# Fitting a minibinder to the helical face of adenosylcobinamide kinase

A protein surface that mixes hydrophobic and polar side chains poses a double problem: a binder must cover the greasy parts while offering partners to the polar groups it shields from water. The target here, adenosylcobinamide kinase from Bacillales, presented such a surface, built mostly from helices. All structures and effects on binding were computed, not measured.

Target sequence: MPLVFITGGVRSGKSHFAEQAAIQYYQTQPSTEKRLMYIASGIALDDEMKKRIDRHQADRLAQPMQWITVEAPYNIAPVFETLKDGDVVLWDCVTTWLTNAFYEGYESGAPCLTKPGCLASKLHTVKQAILSLLTKNVTLLVVSNELFDEPPYQSEEVELYRRTLGQFHQWFVVMAQEAFEMNYGILKRWK

Starting binder: MTKEEAKKLVKQIAKANGMTEKEFIEYFLEAAEEARKKGYFDPFDQMLYDAFKELYEEDLKDQ

Predicted starting complex, target first:
């Protein structure tokens, strides 16, 4: 039951690597009920994210492989719960999901990052859903970003985000069968 | 989490990693202690730690 964790810098080639790895797992899956799925957690709030989503959808139409694309900016656990034996799934990505989780409720003046227990509850729900997949014949590839080295943080919010993301990455490394880091097109295997 | 749920999960993860259940739990508990020292240990991690430690001490450590 492979869980594969892929991290790296922005524009590192990690999305391409993850897509190729997912295709390879899919092609070797013996089940006749297998599916190849892409889960996008990005919200098309900026041009870069929108371009990535549009490119993947266009590649799906032009490629011989038929990806099933699902958008899950907030509620990713219900999508994981629908997965079946033989599925190969690429989740892109943890950092965009975490950003969405932090700021859910912002428009109503009560974002999750300001509520005691809110982030912990969201992490619990997603971690539990992922662990449930490990009992199925499901391959999950998970993409995330390494945060670049920065000068000392200027806000407690940024520091909380970095700490929370780091904890989540550490959890993935422990739980995954394979873990990779990619920077500037150079692949480093952690597991 | 129940002991039975923990057993099933540990068995599945250990198999996926080419480890025995004892090897995986020892790896997990060591990683969890390092995270705790750094203050990077959330309530979900604590739940897993408690369940896996109980399973380890009752069923696995003497193997």
């Amino acid at each position: 039951m492979p869980l594969v964790f892929i991290t790296g810098g922005v524009r590192s080639g990690k999305s391409h690597f993850a897509e190729q790895a997912a295709i390879q797992y899919y092609q070797t899956q013996p089940s006749t009920e297998k599916r190849l799925m892409y889960i996008a957690s990005g919200i098309a709030l900026d041009d870069e994210m929108k371009k990535r989503i549009d490119r993947h959808q266009a590649d799906r139409l032009a490629q011989p492989m038929q990806w099933i694309t699902v958008e899950a900016p907030y509620n990713i656990a219900p999508v994981f719960e629908t997965l079946k034996d033989g599925d190969v799934v690429l989740w892109d990505c943890v950092t965009t999901w975490l950003t969405n989780a932090f700021y859910e409720g912002y428009e109503s003046g009560a974002p999750c990052l300001t509520k005691p227990g809110c982030l912990a509850s969201k992490l619990h729900t997603v971690k539990q859903a992922i662990l449930s997949l490990l009992t199925k014949n499901v391959t999950l590839l998970v993409v995330s970003n390494e945060l670049f080295d920065e000068p000392p943080y200027q806000s407690e919010e940024v520091e909380l985000y970095r700490r929370t993301l780091g904890q989540f990455h550490q959890w993935f490394v422990v739980m995954a069968q394979e873990a990779f880091e990619m920077n500037y097109g150079i692949l480093k295997r952690w597991k | 989490m129940t002991k039975e749920e923990a057993k099933k999960l540990v068995k599945q993860i250990a198999k996926a990693n080419g480890m025995t259940e004892k090897e995986f739990i020892e790896y997990f508990l060591e990683a969890a202690e390092e995270a705790r020292k750094k203050g990077y240990f959330d309530p979900f991690d604590q739940m897993l730690y408690d369940a896996f430690k109980e399973l380890y001490e009752e069923d696995l450590k003497d193997q």

The binder had 63 residues, so every residue below numbered 120 or higher belongs to the target. Binder helix 1 lay along target L131, L134 and T135, helix 2 covered V174 and M175, and helix 3 with its preceding loop met the region around H124 and K127. Each mutant was compared with the baseline, the best design up to that point.

## Helix 3 and the surface around target L131

The L48F mutant was predicted to bind worse than the starting design. Binder L48 had only grazed target L131, W171 and M175. Phenylalanine may have been too bulky there, but the mutant could not be placed reliably on the target, so the cause remained open.

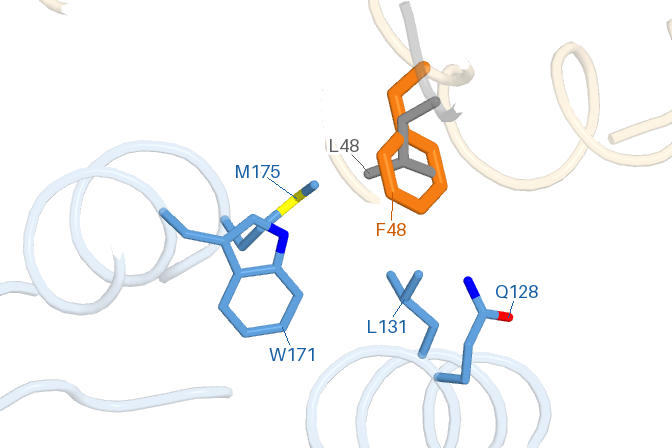
L48F beside target Q128, L131, W171 and M175, with the old side chain in gray, the new one in orange and target residues in blue. The close-ups each come from a single predicted structure, whose polar contacts are dashed; the discussion ignores those that don't recur across predictions.

F44I also gave a predicted loss. The ring of binder F44 had rested against target H124, K127, Q128, L131 and W171. No dependable model of the new complex emerged, though a smaller, branched isoleucine would plausibly cover less of this broad patch.

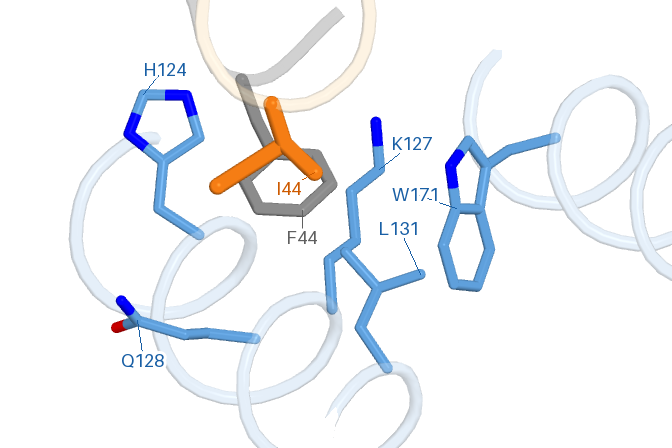
F44I with target H124, K127, Q128, L131 and W171.

## Helix 2 and the patch around target V174

F24Y/F28M was predicted to impair binding, leaving the starting design as the baseline. Binder F28 had packed against target V174 and M175, which F24 only brushed. The mutant's binding geometry was uncertain, and the effects of adding a hydroxyl and removing a ring could not be separated.

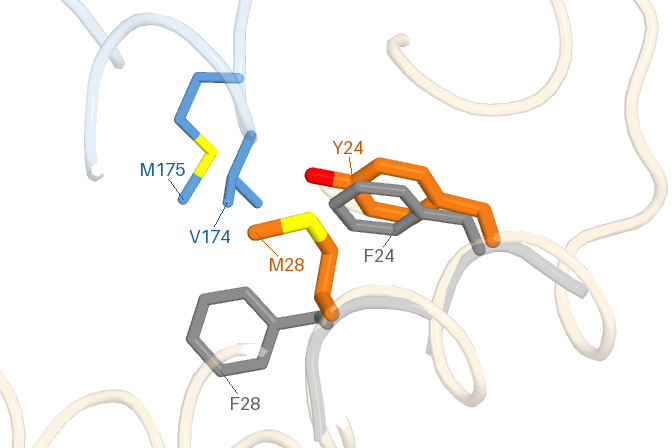
F24Y/F28M laid onto the earlier design's pose, with target V174 and M175.

A35W brought a large predicted gain and became the baseline. Alanine had scarcely reached target Q170, whereas tryptophan lay against Q170, W171 and V174. Its broad indole ring probably covered surface that a methyl group had left exposed. Elsewhere, binder N17 gained a hydrogen bond to the backbone of target A176, while F44 lost contact with W171.

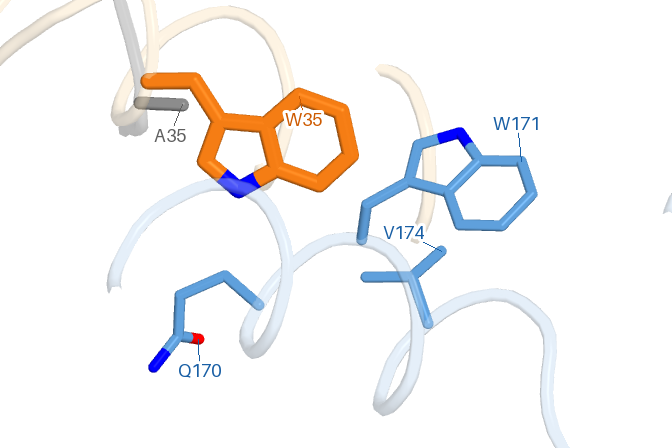
A35W with target Q170, W171 and V174.

On this background, F28M alone was predicted to bind much worse. The mutant had no trustworthy placement, but the result suggested that flexible methionine was a poor substitute for a flat, rigid ring over target V174 and M175, even though both are hydrophobic.

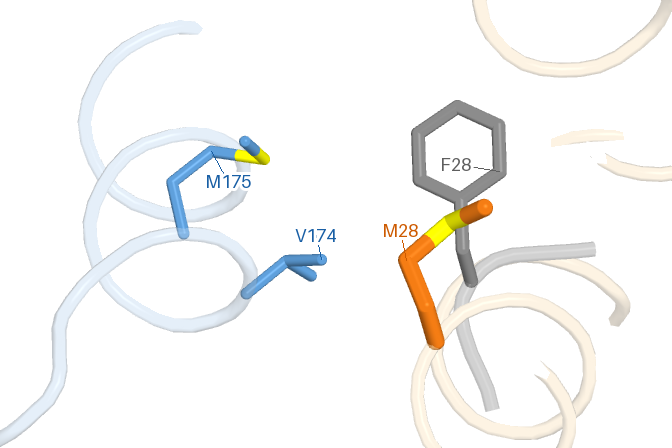
F28M with target V174 and M175.

I13F/W35E produced a large predicted loss, again without a reliable model of the complex. It enlarged the binder residue that had touched target L134 and put a carboxylate in place of the indole against Q170, W171 and V174. Losing tryptophan was a likely cause, given its earlier benefit, but I13F may have contributed.

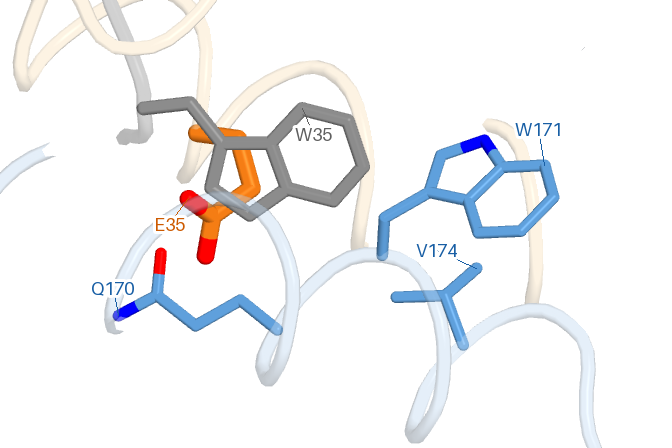
W35E with target Q170, W171 and V174.

## Helix 1 and the target backbone near A176

N17Q/K38S was predicted to improve binding, and both substitutions were carried forward. Binder N17 had hydrogen-bonded to target K191 and the backbone of A176. Glutamine, longer by one methylene, kept those bonds, reached the backbone of V174 and M175, and packed against A176. Carbonyls at the end of a helix often lack partners, which suits an amide donor. Binder K38 had only skimmed target Q167, and S38 made no lasting contact. The contacts therefore pointed toward glutamine, although neither substitution was tested alone.

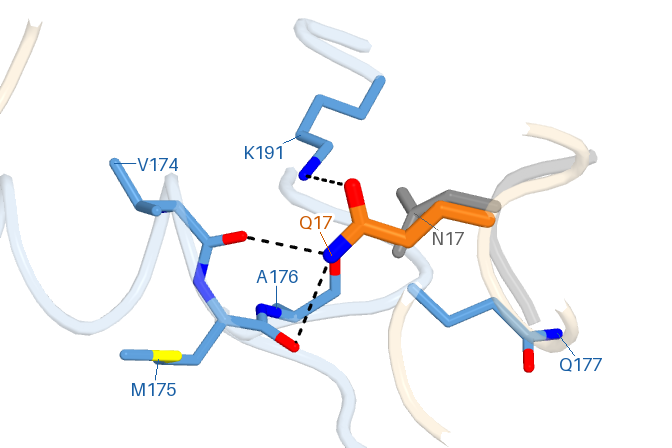
N17Q with target V174, M175, A176, Q177 and K191.

The Q17R mutant was predicted to bind much worse. Arginine still bonded to the backbone of target V174 and A176, but lost the bonds to M175 and K191 and the packing on A176. An amide both donates and accepts hydrogen bonds, whereas arginine's side chain only donates, and its positive charge was probably unwelcome near K191.

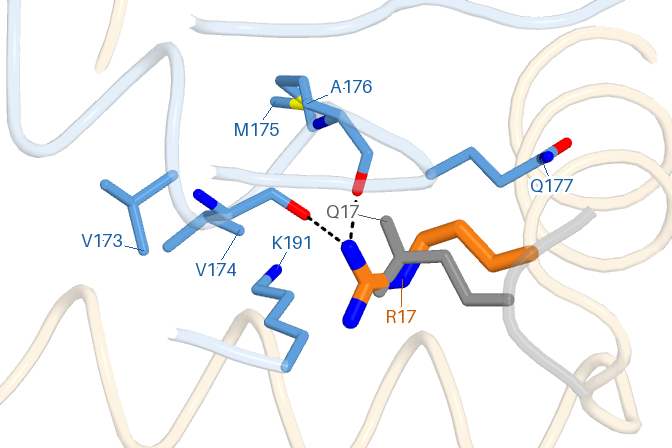
Q17R with target V173, V174, M175, A176, Q177 and K191.

## Helix 1 along target L131, L134 and T135

L9I/Q12A gave a predicted gain and became the next baseline. Binder L9 had touched target L131 and L134, while I9 touched only L131. Q12 had made glancing contact with L134 and T135, and the smaller A12 settled against T135. Binder D45 also gained a hydrogen bond to target W171. Alanine favors helices and may have allowed a closer fit, but the gain belonged to the pair.

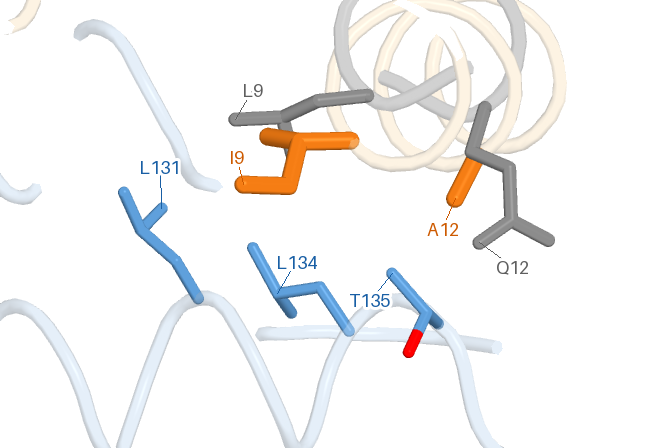
L9I/Q12A with target L131, L134 and T135.

A12V was predicted to impair binding. The side chain's contact moved from target T135 to L134. Valine is bulkier than alanine and less comfortable in a helix, and either property could have accounted for the loss.

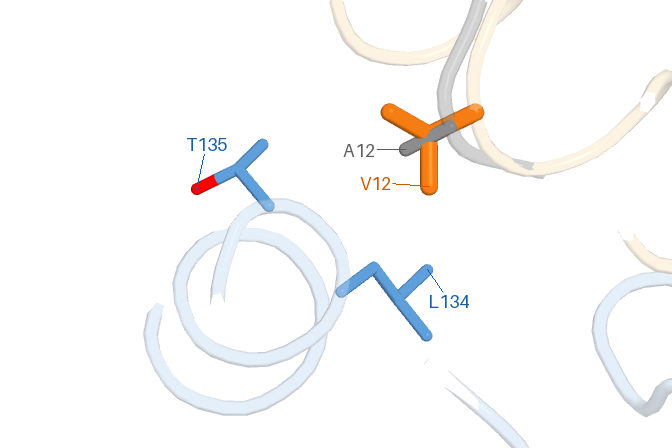
A12V with target L134 and T135.

I9K likewise led to a predicted loss. Lysine still lay against target L131, and binder Y40 gained contact with L123. However, binder P43 parted from target A120, F44 parted from L131, and D45 lost its bond to W171. A charge beside the hydrophobic L131 may have shifted the binder enough to loosen helix 3.

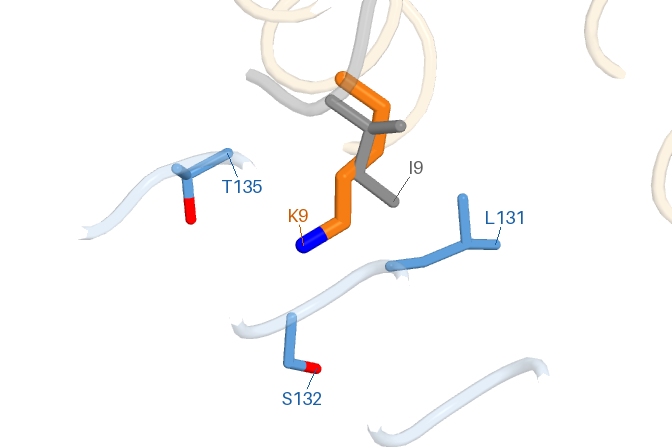
I9K with target L131, S132 and T135.

For I13M/D42P, the predicted loss was large. Methionine kept the contact with target L134 and added M175. Binder D42 had packed against target L123 and formed a salt bridge with K127, whereas proline touched Q167 instead. Binder K8 and A12 also left target T135, and F24 left V174. Removing the charge pair and constraining the loop offered a plausible explanation, though a cost from methionine could not be excluded.

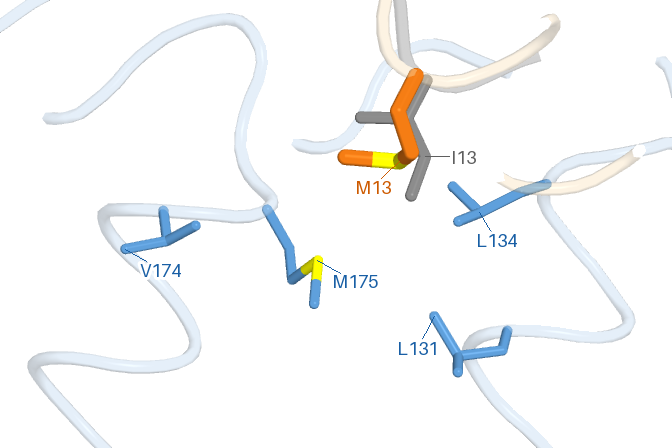
I13M with target L131, L134, V174 and M175.

## Polar contacts around target K127 and K191

F44W was predicted to bind worse. Tryptophan hydrogen-bonded to target H124 and retained packing on H124, K127 and L131, but not Q128. Nearby, binder D42 gained contact with target A120 while losing its salt bridge to K127, P43 left A120, and D45 lost a hydrogen bond to Q167. The larger ring apparently disturbed its neighbors. Together with F44I, this suggested that phenylalanine fitted better than either a smaller or a larger side chain.

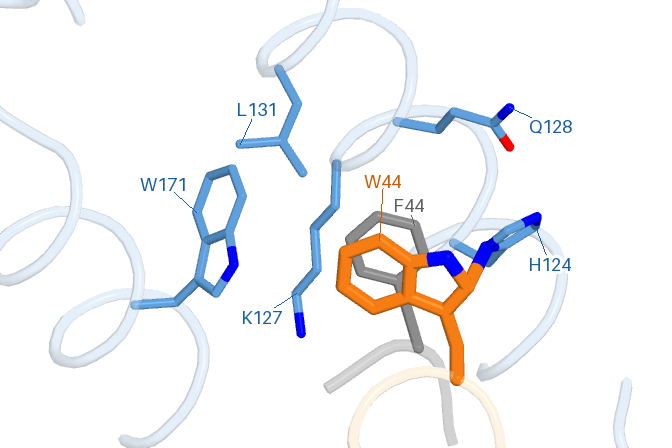
F44W with target H124, K127, Q128, L131 and W171.

Q17M/D45S was predicted to impair binding severely. Methionine touched target M175 and Q177 but made none of glutamine's hydrogen bonds. Serine hardly reached target K127, giving up aspartate's salt bridge there and its bonds to Q167 and W171. Binder F44 regained contact with W171, but F24 left V174 and W35 lost a hydrogen bond to Q170. Both substitutions removed polar interactions, so either could have driven the loss.

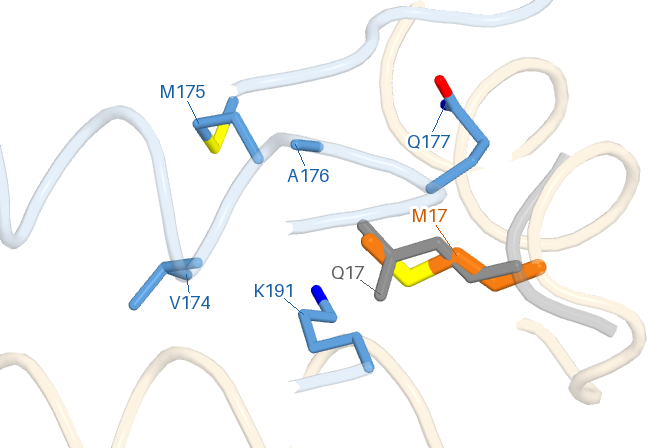
Q17M with target V174, M175, A176, Q177 and K191.

## The side chains over target V174 and M175

Y27M/F28I gave a large predicted loss. Binder Y27 had rested on target V174, which methionine only grazed, while I28 still touched V174 and M175. Binder M47 gained contact with target H124, but F24 left V174 and D45 lost its bond to W171. The neighboring aromatic rings of helix 2 may have supported one another in a way these replacements could not.

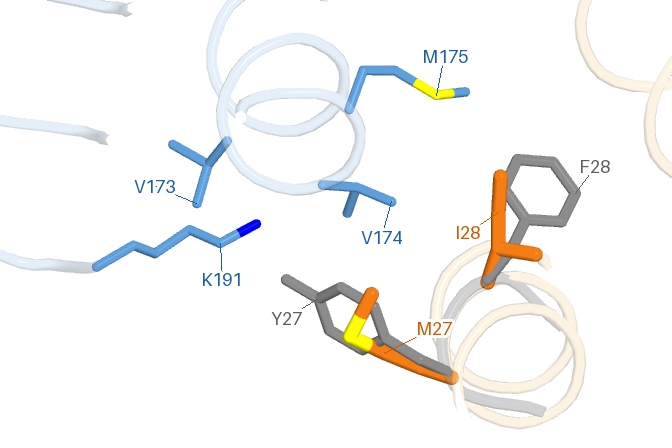
Y27M/F28I with target V173, V174, M175 and K191.

A12S/F28L was predicted to bind worse, and the baseline stood. Serine exchanged alanine's packing on target T135 for a hydrogen bond to the backbone of L134. Leucine kept the contacts with V174 and M175, while binder D45 again lost its bond to W171. The contacts did not reveal which substitution mattered more, although the result fitted a preference for phenylalanine at position 28.

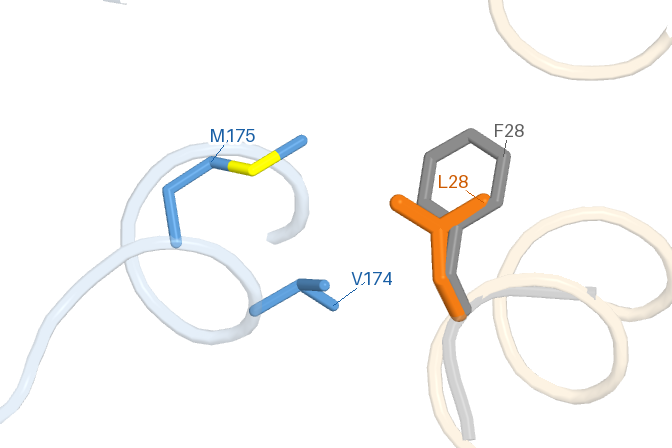
F28L with target V174 and M175.

## The interface as a whole

The best design carried L9I/Q12A/N17Q/A35W/K38S. It was predicted to bind much better than the starting design, and its interface was modelled with confidence.

Final binder: MTKEEAKKIVKAIAKAQGMTEKEFIEYFLEAAEEWRKSGYFDPFDQMLYDAFKELYEEDLKDQ

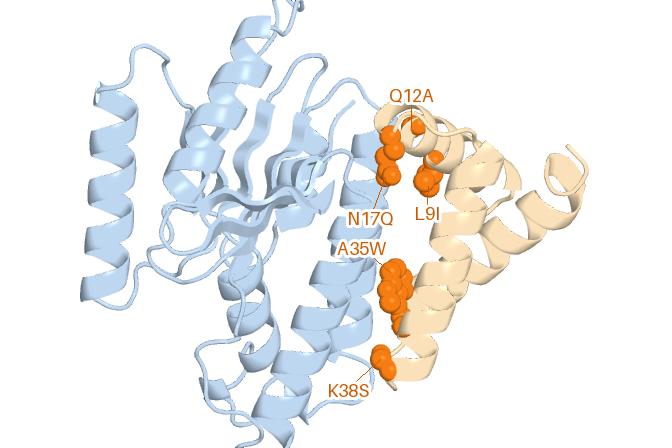
The final complex, with the target in pale blue, the binder in pale orange and the side chains that differ from the start as orange spheres.

Against this target, the predictions favored aromatic packing bordered by well-matched polar groups. The clearest evidence supported tryptophan at binder position 35 against target Q170, W171 and V174, phenylalanine at 28 over V174 and M175, and phenylalanine at 44 between H124 and L131. Along helix 1, they favored an aliphatic residue at 9, alanine at 12, and glutamine at 17 to link the target backbone with K191. Aspartates at binder positions 42 and 45 complemented target K127, although they were replaced only in double mutants.

The predictions argued against positive charge at binder positions 9 and 17, extra bulk at 12, 44 and 48, and replacing the interface rings with nonaromatic side chains. A new contact was not enough on its own: the favored designs added packing or hydrogen bonds while preserving the polar interactions around target K127 and K191.